# Side chains at an antibody's interface with a bacterial toxin

The target was the cytotoxic translational repressor of a toxin-antitoxin stability system from a Chloroflexota bacterium.

Target sequence: MPSTLQKKDQLRVSTNIEGTPVCIARDAKPERIIRIYQQWHGPTEAHCDSGRTYYKIRTSKGIVCDIYREDMSQTWHIGQIYS

Starting antibody Fv, with the heavy and light chains each numbered sequentially: VH: EVQLVESGAEVKKPGSSVKVSCMASGGTFSNYYFSWVRQAPGQGLEWMGGIIPINGITNYAQKFQGRVTITADASTSTVYMELSSLRSEDTAVYYCARENYDEDDRAGDFAMDVWGQGTTVTVSS VL: QSALTQPASLSGSPGQSITISCSGSSSDIFLLAFVSWYQQHPGKAPKLIIYDVDKRPSGVSDRLSGSKSGTTASLTISGLQAEDEADYYCSSRDQNAQAVFGGGTKLTVL

In silico complex, binder last:
């Protein structure tokens, strides 16, 4: 997939071969994902079957948040920030 | 103080597998990232992969993908590295290392602050 | 061949200062903010001496300092002593959090 027109607000996420997120980069500052508390698919609240995969994570910098991948485009985004 | 103690030296035949253990003591095991790094005779350090023991998440160097398996056993505070289809080029000292990501020192991320003593693996026919 | 380039060897006299360079390509080592340095004496495991570019772990001499400019990180050892004779490795991470080590620098104190 060509990536020549990425938006600045997309999250950069590194995954292992199984597709599990292991590192994120916000503002060009990488952070290791040290815990994944939950994984789920959604959203279902707005009757939107976007094909998103969500992870609730903790980073090495102490941030707890959701991240998700749009399954069709394979782009990553930050969701709710809890800390 | 945290110590990493590795299993003893191994002599292996080409085509076989080796499994090296690394036992952590003196600290919390599940909240750290552990790496395996090898060093062939007269050569530099080469990262093989790592694991987060609390959830078993692994990341392997592309060179070793398909030949290396890293696992953890929280009940014994031990990390394992298994390398299959051994060749003479796999002769090396295999180190385990812990990466500091303590929330009190957020700048220590990705640094290997504690190392095992190394396990010599010799592959010869 | 490593994506991080170090000189293969350097030498210095006791009391001098020496600087070991660690250069990456502009495209491969975007994440040099996590540069670490390791000292390895013969027959011994590596020891972390600098992390996060310029920070020293507890117990590491203040004669050792780190810095970075552009795509080059540097380790400086001031007041060289015989015990500084060792191999030195820089390390960083790529975008996939894979560790990269430099090829190592053998430091000789004459």
């Amino acid at each position: 997939m060509p990536s020549t027109l990425q938006k600045k607000d997309q999250l950069r996420v590194s995954t292992n071969i199984e597709g599990t997120p292991v590192c994120i980069a916000r503002d060009a500052k990488p952070e290791r994902i040290i815990r994944i508390y939950q994984q789920w698919h959604g959203p279902t609240e707005a009757h939107c079957d976007s094909g998103r995969t969500y992870y609730k994570i903790r980073t090495s910098k102490g941030i707890v948040c959701d991240i998700y991948r749009e399954d069709m485009s394979q782009t990553w985004h930050i969701g709710q920030i809890y800390s | 103080e945290v110590q990493l103690v590795e299993s003893g030296a191994e002599v292996k035949k080409p085509g076989s597998s080796v499994k090296v253990s690394c036992m952590a003591s003196g600290g919390t095991f599940s909240n750290y990232y552990f790496s395996w790094v090898r060093q062939a005779p007269g050569q530099g350090l080469e990262w093989m992969g790592g694991i987060i023991p609390i959830n078993g998440i692994t990341n392997y160097a592309q060179k070793f993908q398909g030949r290396v398996t890293i696992t953890a056993d929280a009940s014994t505070s031990t990390v394992y590295m298994e390398l299959s289809s051994l060749r003479s080029e796999d002769t090396a000292v295999y180190y385990c290392a812990r990466e500091n990501y303590d929330e009190d020192d957020r700048a220590g991320d990705f640094a290997m602050d504690v190392w095992g003593q190394g396990t010599t693996v010799t592959v010869s026919s | 061949q490593s994506a991080l380039t170090q000189p293969a060897s350097l030498s210095g006299s006791p009391g001098q200062s020496i600087t070991i360079s660690c250069s990456g390509s502009s495209s491969d080592i975007f994440l040099l903010a996590f540069v670490s340095w390791y000292q390895q004496h013969p027959g011994k495991a590596p020891k972390l001496i600098i992390y996060d570019v310029d920070k020293r772990p507890s117990g590491v001499s203040d004669r050792l300092s780190g810095s970075k400019s552009g795509t080059t990180a540097s380790l400086t050892i001031s007041g060289l002593q015989a015990e500084d004779e060792a191999d030195y490795y820089c390390s960083s991470r790529d975008q996939n959090a894979q560790a990269v080590f430099g090829g190592g620098t053998k430091l000789t104190v004459l």

All structures and outcomes described here are computed predictions, and real binding may differ.

## Heavy CDR3 and the light-chain loops

The first variant had tryptophan in place of heavy Arg106 and threonine in place of light Asn96. The arginine had rested against target Lys61 and formed backbone hydrogen bonds with it, while the asparagine only grazed target Ser14 and Val22.

The pair was predicted to be neutral, so the start remained the best design so far. Tryptophan lay against target Lys29 and Lys61 without the hydrogen bonds, and threonine stayed peripheral. Added packing may have offset the lost polar contacts.

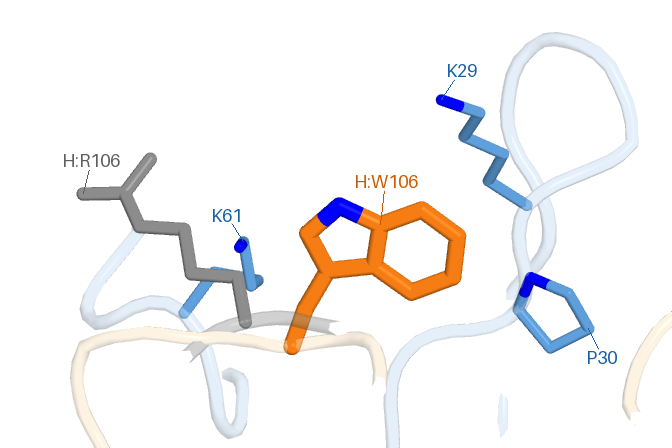
Tryptophan (orange) in place of heavy Arg106 (gray) near target Lys29, Pro30 and Lys61 (blue), with the old binder laid onto the new pose. In every panel, a dashed line is a polar contact in that particular model; only those that persist from model to model count as bonds in the text.

Next came tyrosine in place of light Phe34, which had touched target Pro30, and histidine in place of light Ala97, which had touched target Cys23. The calculation showed no preference, and neither was kept. Tyrosine added contact with target Lys29 and hydrogen bonds to Lys61 and the Pro30 backbone, while histidine also reached target Val22. The contacts do not explain why these additions brought no gain.

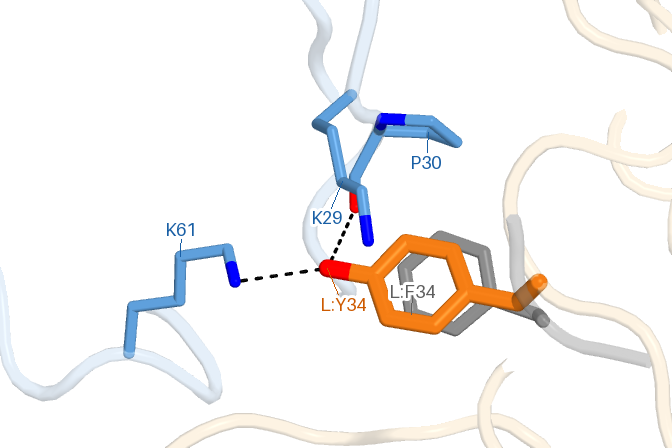
Tyrosine in place of light Phe34, with target Lys29, Pro30 and Lys61.

Valine was then put in place of both heavy Phe110 and light Phe34, whose rings had leaned on target Arg32 and Pro30, respectively. This variant was expected to be a weaker binder, and it could not be placed reliably on the target. Short, branched valines probably could not fill the space left by one or both rings.

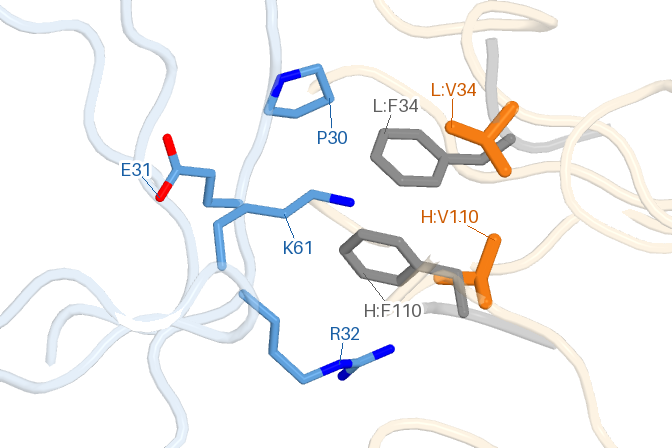
Valines in place of heavy Phe110 and light Phe34, laid onto the earlier pose, with target Pro30, Glu31, Arg32 and Lys61.

Another variant carried glutamate in place of both heavy Ala107, which had brushed target Lys61, and heavy Phe110, the ring against target Arg32. The calculation disfavored it and gave no dependable structure. Although both target residues are positive, the cost of burying new charges and losing the ring may have outweighed any attraction.

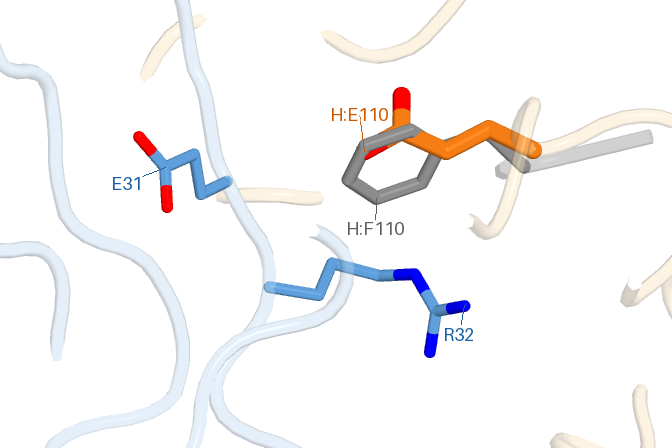
Glutamate in place of heavy Phe110, with target Glu31 and Arg32.

Valine in place of light Phe30 came with leucine in place of light Asn96. The phenylalanine had touched target Ala28, and the asparagine sat loosely beside target Ser14 and Val22. Predicted binding was about the same, and the pair was set aside. Valine made no lasting contact, leucine skimmed target Ser14 and Thr15, and heavy Glu103 gained contact with target Lys61. The lost ring appeared dispensable in this combination.

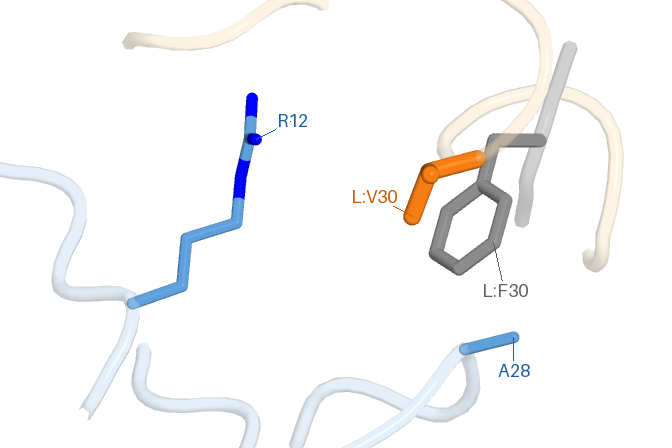
Valine in place of light Phe30, with target Arg12 and Ala28.

## Polar side chains of the heavy loops

Heavy Glu99 formed a salt bridge with target Arg32, and the next variant put aspartate in its place. This was predicted to diminish binding. The modelled arrangement was uncertain, but aspartate carries the same charge on a side chain one carbon shorter, so it may have held that charge in an awkward spot.

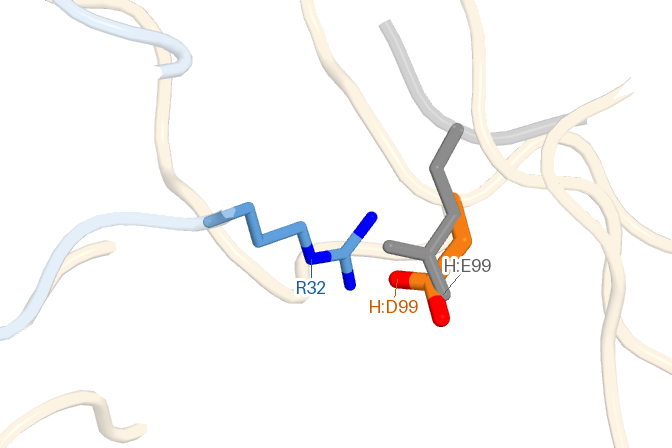
Aspartate in place of heavy Glu99, with target Arg32.

Glycine in place of the same salt-bridging heavy Glu99 was paired with threonine in place of heavy Asn100, which had no consistent target contact. The combination was predicted to be neutral and was not carried forward. No trustworthy structure emerged to explain how the loss of the glutamate was tolerated.

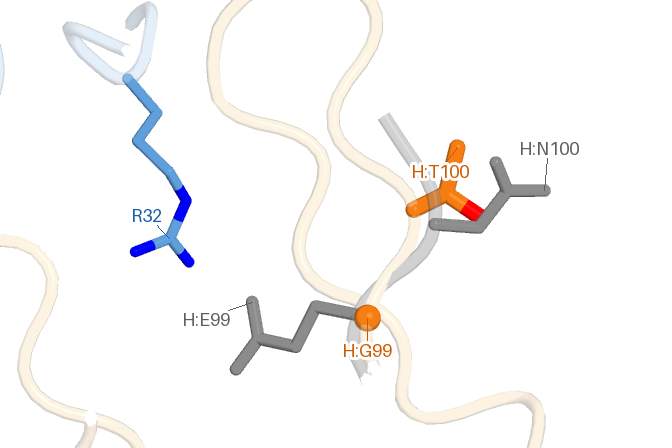
Glycine and threonine in place of heavy Glu99 and Asn100, laid onto the earlier pose, with target Arg32.

The following variant had tyrosine in place of heavy Asn55 and isoleucine in place of light Leu31. The asparagine had lightly touched target Ile34, Arg35 and Ile36, while the leucine had no regular partner. Together the replacements were predicted to be deleterious, and the binding geometry was left unresolved. Tyrosine may have crowded the target strand, though the isoleucine could also have contributed.

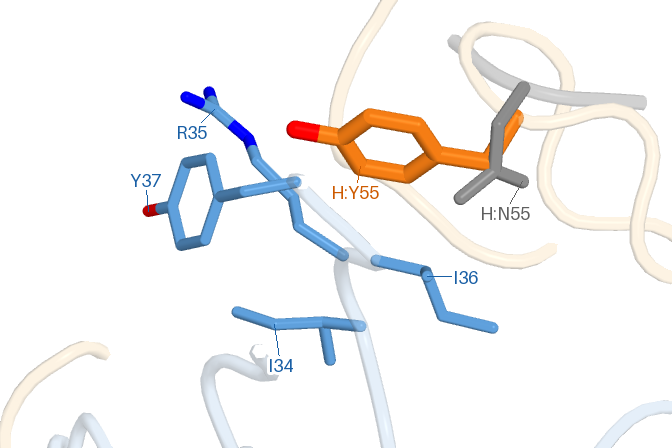
Tyrosine in place of heavy Asn55, laid onto the earlier pose, with target Ile34, Arg35, Ile36 and Tyr37.

Tyrosine in place of heavy Asp109, which had hydrogen-bonded to target Ser60, was tried with leucine in place of light Phe30, the neighbor of target Ala28. A weaker binder was expected, again without a well-defined complex. Since an earlier variant had tolerated losing the light-chain ring, exchanging a small acid for a bulky aromatic was the likelier cause.

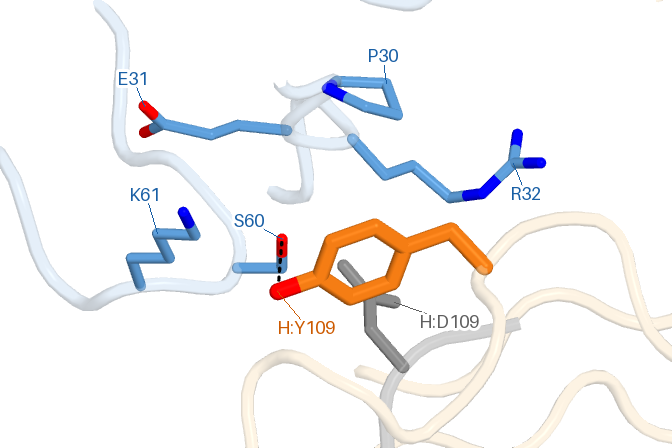
Tyrosine in place of heavy Asp109, with target Pro30, Glu31, Arg32, Ser60 and Lys61.

## Around target Arg32

Still working from the start, the next variant put tyrosine in place of light Arg93 and tryptophan in place of light Gln95. The arginine had sat near target Arg32, another positive charge, and the glutamine's backbone had hydrogen-bonded to target Ser14.

The pair was predicted to boost binding, and this became the best design so far. Tyrosine lay against target Arg32 and hydrogen-bonded to it. Tryptophan kept the backbone bond and added contact with target Arg12 and Ala25. Elsewhere, heavy Glu99 settled against target Arg32, heavy Phe110 reached target Cys23, and light Asp52 formed a salt bridge with target Lys29. Relief of charge repulsion was a plausible reason, although neither replacement was tested alone.

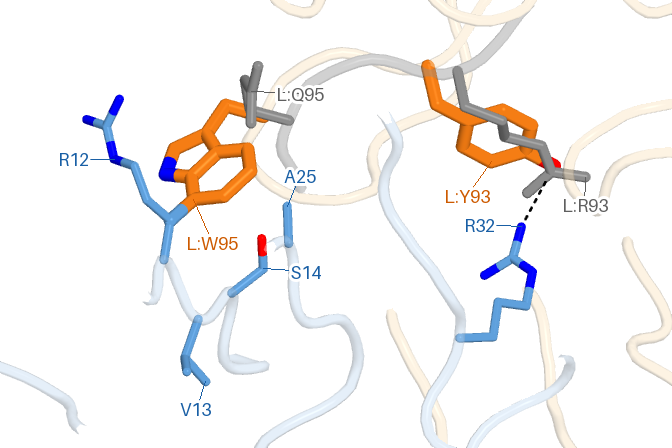
Tyrosine and tryptophan in place of light Arg93 and Gln95, with target Arg12, Val13, Ser14, Ala25 and Arg32.

On that background, asparagine went in place of heavy Glu99, which had both touched target Arg32 and paired with its charge. The calculation disfavored the change. Asparagine scarcely reached the arginine, and although heavy Arg106 gained contact with target Lys61 and heavy Asp109 a backbone hydrogen bond to target Arg32, these apparently did not make up for the salt bridge.

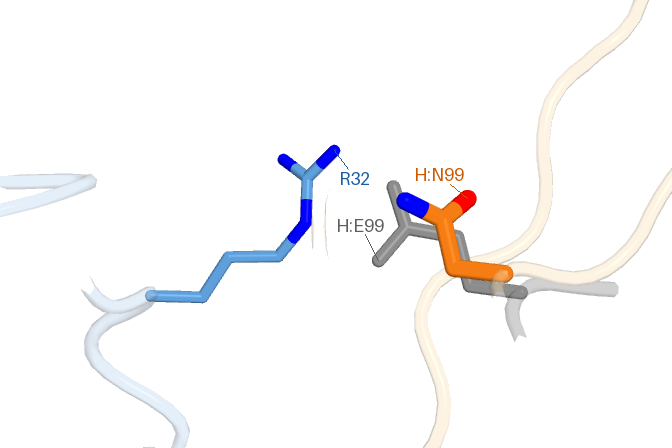
Asparagine in place of heavy Glu99, with target Arg32.

## Heavy CDR2 and the target strand

Serine in place of heavy Asn55 was tested alone, where the asparagine had made only glancing contact with target Ile34, Arg35 and Ile36. It was predicted to be beneficial and was carried forward.

Serine hydrogen-bonded to the backbone of target Ile34. Heavy Asn31 also gained contact with that residue, while heavy Ile57 lost contact with target Thr20. A small hydroxyl side chain probably fitted against the strand more easily than a longer amide, consistent with the earlier suspicion that tyrosine was too large.

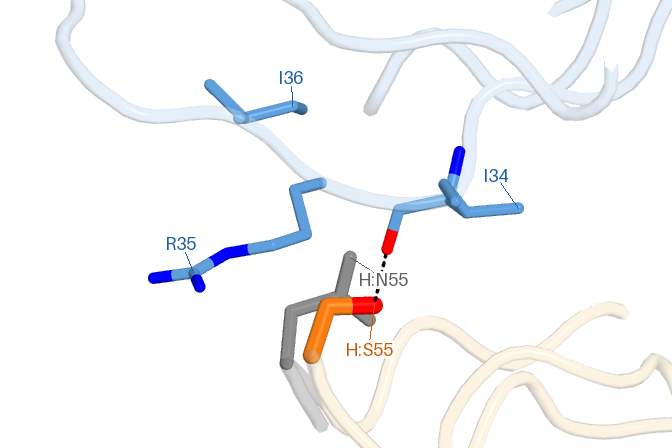
Serine in place of heavy Asn55, with target Ile34, Arg35 and Ile36.

## The target's charged loops and their surroundings

Tyrosine in place of heavy Arg106 came next, together with the original glutamine in place of light Trp95. In the best design so far, the arginine no longer held a stable contact, while the tryptophan touched target Arg12 and bonded through its backbone to target Ser14.

This variant was expected to be a stronger binder, and both replacements were kept. Tyrosine lay against target Lys29, Glu31 and Lys61 and hydrogen-bonded to the glutamate. Target Lys61 also gained backbone hydrogen bonds with heavy Asp102 and Asp105 and contact with heavy Glu103. Heavy Glu99 lost its packing against target Arg32 but retained the salt bridge.

An uncharged ring with a hydroxyl may suit a patch of lysines around a glutamate, offering a bond that tryptophan had not made there. Light Gln95 kept the backbone bond, but the effects of the two replacements were not separated.

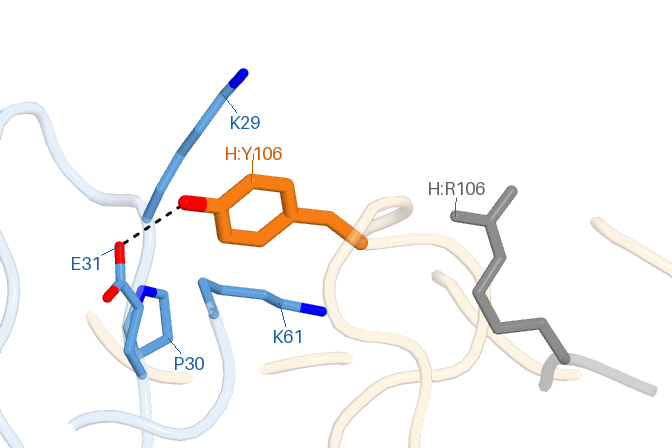
Tyrosine in place of heavy Arg106 near target Lys29, Pro30, Glu31 and Lys61, with the old binder laid onto the new pose.

Serine was then put in place of heavy Glu99, still the salt-bridge partner of target Arg32. The replacement was predicted to be deleterious. Serine made no persistent contact, probably being too short as well as uncharged. Heavy Asp109 picked up hydrogen bonds to target Arg32 and Ser60, but those from heavy Asp102 to target Lys61 and heavy Tyr106 to target Glu31 disappeared.

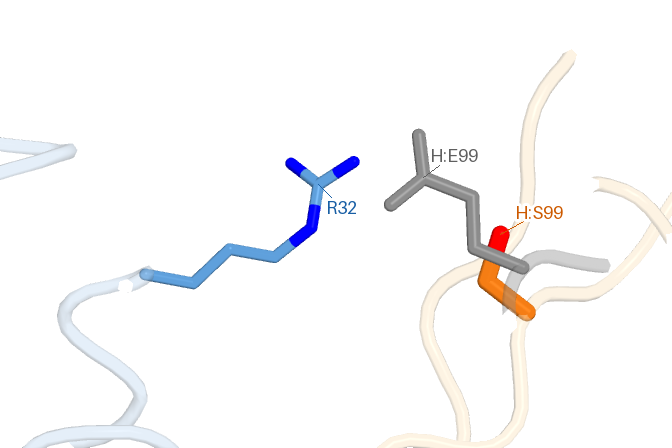
Serine in place of heavy Glu99, with target Arg32.

Another variant combined tyrosine in place of heavy Ile54, which had rested on target Arg35, with glutamate in place of heavy Tyr106, which had spanned target Lys29, Glu31 and Lys61. It was disfavored by the calculation. The new tyrosine still touched target Arg35, but the glutamate made only a backbone hydrogen bond to target Lys61, which lost its contacts with heavy Asp102 and Glu103. Losing the ring at heavy position 106 seemed the likelier cause.

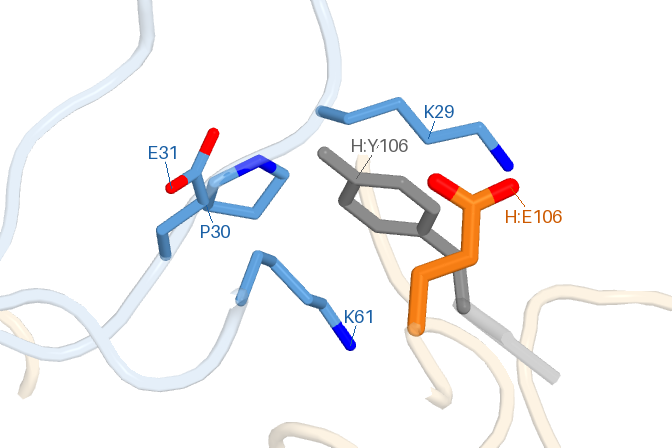
Glutamate in place of heavy Tyr106, with target Lys29, Pro30, Glu31 and Lys61.

Glutamate in place of light Leu31 changed a residue with no sustained target contact. It was predicted to diminish binding. The glutamate found no partner either, while heavy Tyr106 lost its hydrogen bond to target Glu31 and heavy Asp109 gained one to target Ser60. The effect may have been indirect, as the contacts offer no clear explanation.

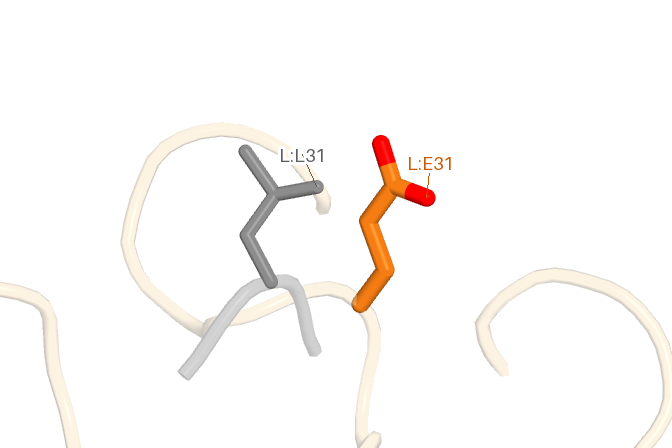
Glutamate in place of light Leu31, with the old binder laid onto the new pose and no target residue close enough to draw.

Glutamine went in place of heavy Phe110, whose ring by now sat among target Cys23, Pro30 and Arg32. This variant was expected to be a far weaker binder. Glutamine retained only the proline contact. Heavy Glu103 and Asp105 lost interactions with target Lys61, and heavy Tyr106 its bond to target Glu31, though heavy Asp109 gained one to target Ser60. The ring probably both filled this site and supported the surrounding loop.

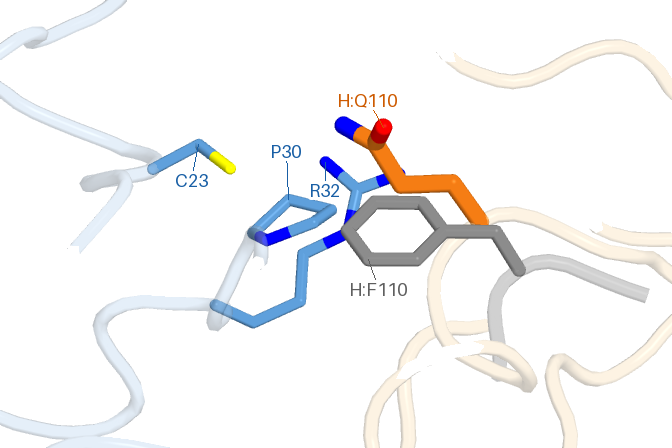
Glutamine in place of heavy Phe110, with target Cys23, Pro30 and Arg32.

## The whole interface

The best design overall differed from the start by serine in place of heavy Asn55, tyrosine in place of heavy Arg106 and tyrosine in place of light Arg93. It was expected to be a far stronger binder than the start, and its interface was modelled with confidence.

Final sequence: VH: EVQLVESGAEVKKPGSSVKVSCMASGGTFSNYYFSWVRQAPGQGLEWMGGIIPISGITNYAQKFQGRVTITADASTSTVYMELSSLRSEDTAVYYCARENYDEDDYAGDFAMDVWGQGTTVTVSS VL: QSALTQPASLSGSPGQSITISCSGSSSDIFLLAFVSWYQQHPGKAPKLIIYDVDKRPSGVSDRLSGSKSGTTASLTISGLQAEDEADYYCSSYDQNAQAVFGGGTKLTVL

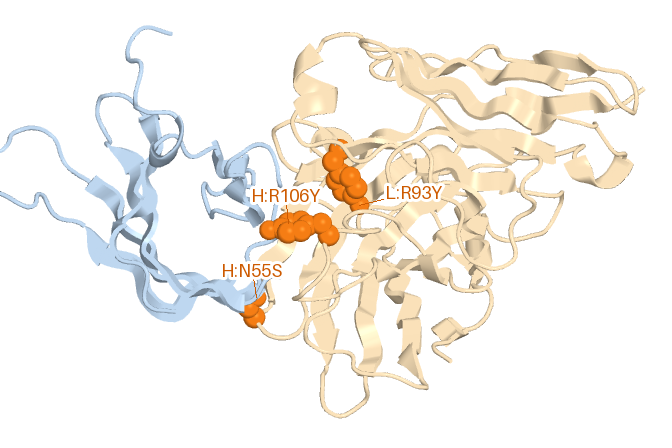
The final complex, with the target pale blue, the binder pale orange and the side chains that differ from the start as orange spheres.

The predictions favored surrounding target Arg32 with aromatic rings and an opposite charge, supplied by heavy Tyr33, Phe110 and Glu99. Every variant lacking that phenylalanine was disfavored. The glutamate outperformed aspartate, asparagine and serine, although glycine paired with heavy Thr100 was an unexplained neutral exception. At light position 93, avoiding a positive charge may have mattered most, since the tyrosine was not among the final contacts.

Along the target strand from Ile34 to Ile36, the favored design packed heavy Ile52, Ile54 and Ile57 around a small hydrogen-bonding residue at heavy position 55. Against the charged loops, it used heavy Tyr106, with salt bridges from heavy Glu103 to target Arg58 and heavy Asp109 to target Lys61. Light Phe34 covered target Pro30, and light position 95 held target Ser14 through its backbone with either side chain tried.

The calculations argued against small or polar residues at heavy position 110 and glutamate at light position 31. Less certainly, because those replacements came in pairs, they also argued against bulk at heavy positions 55 and 109 and an acid at heavy position 106.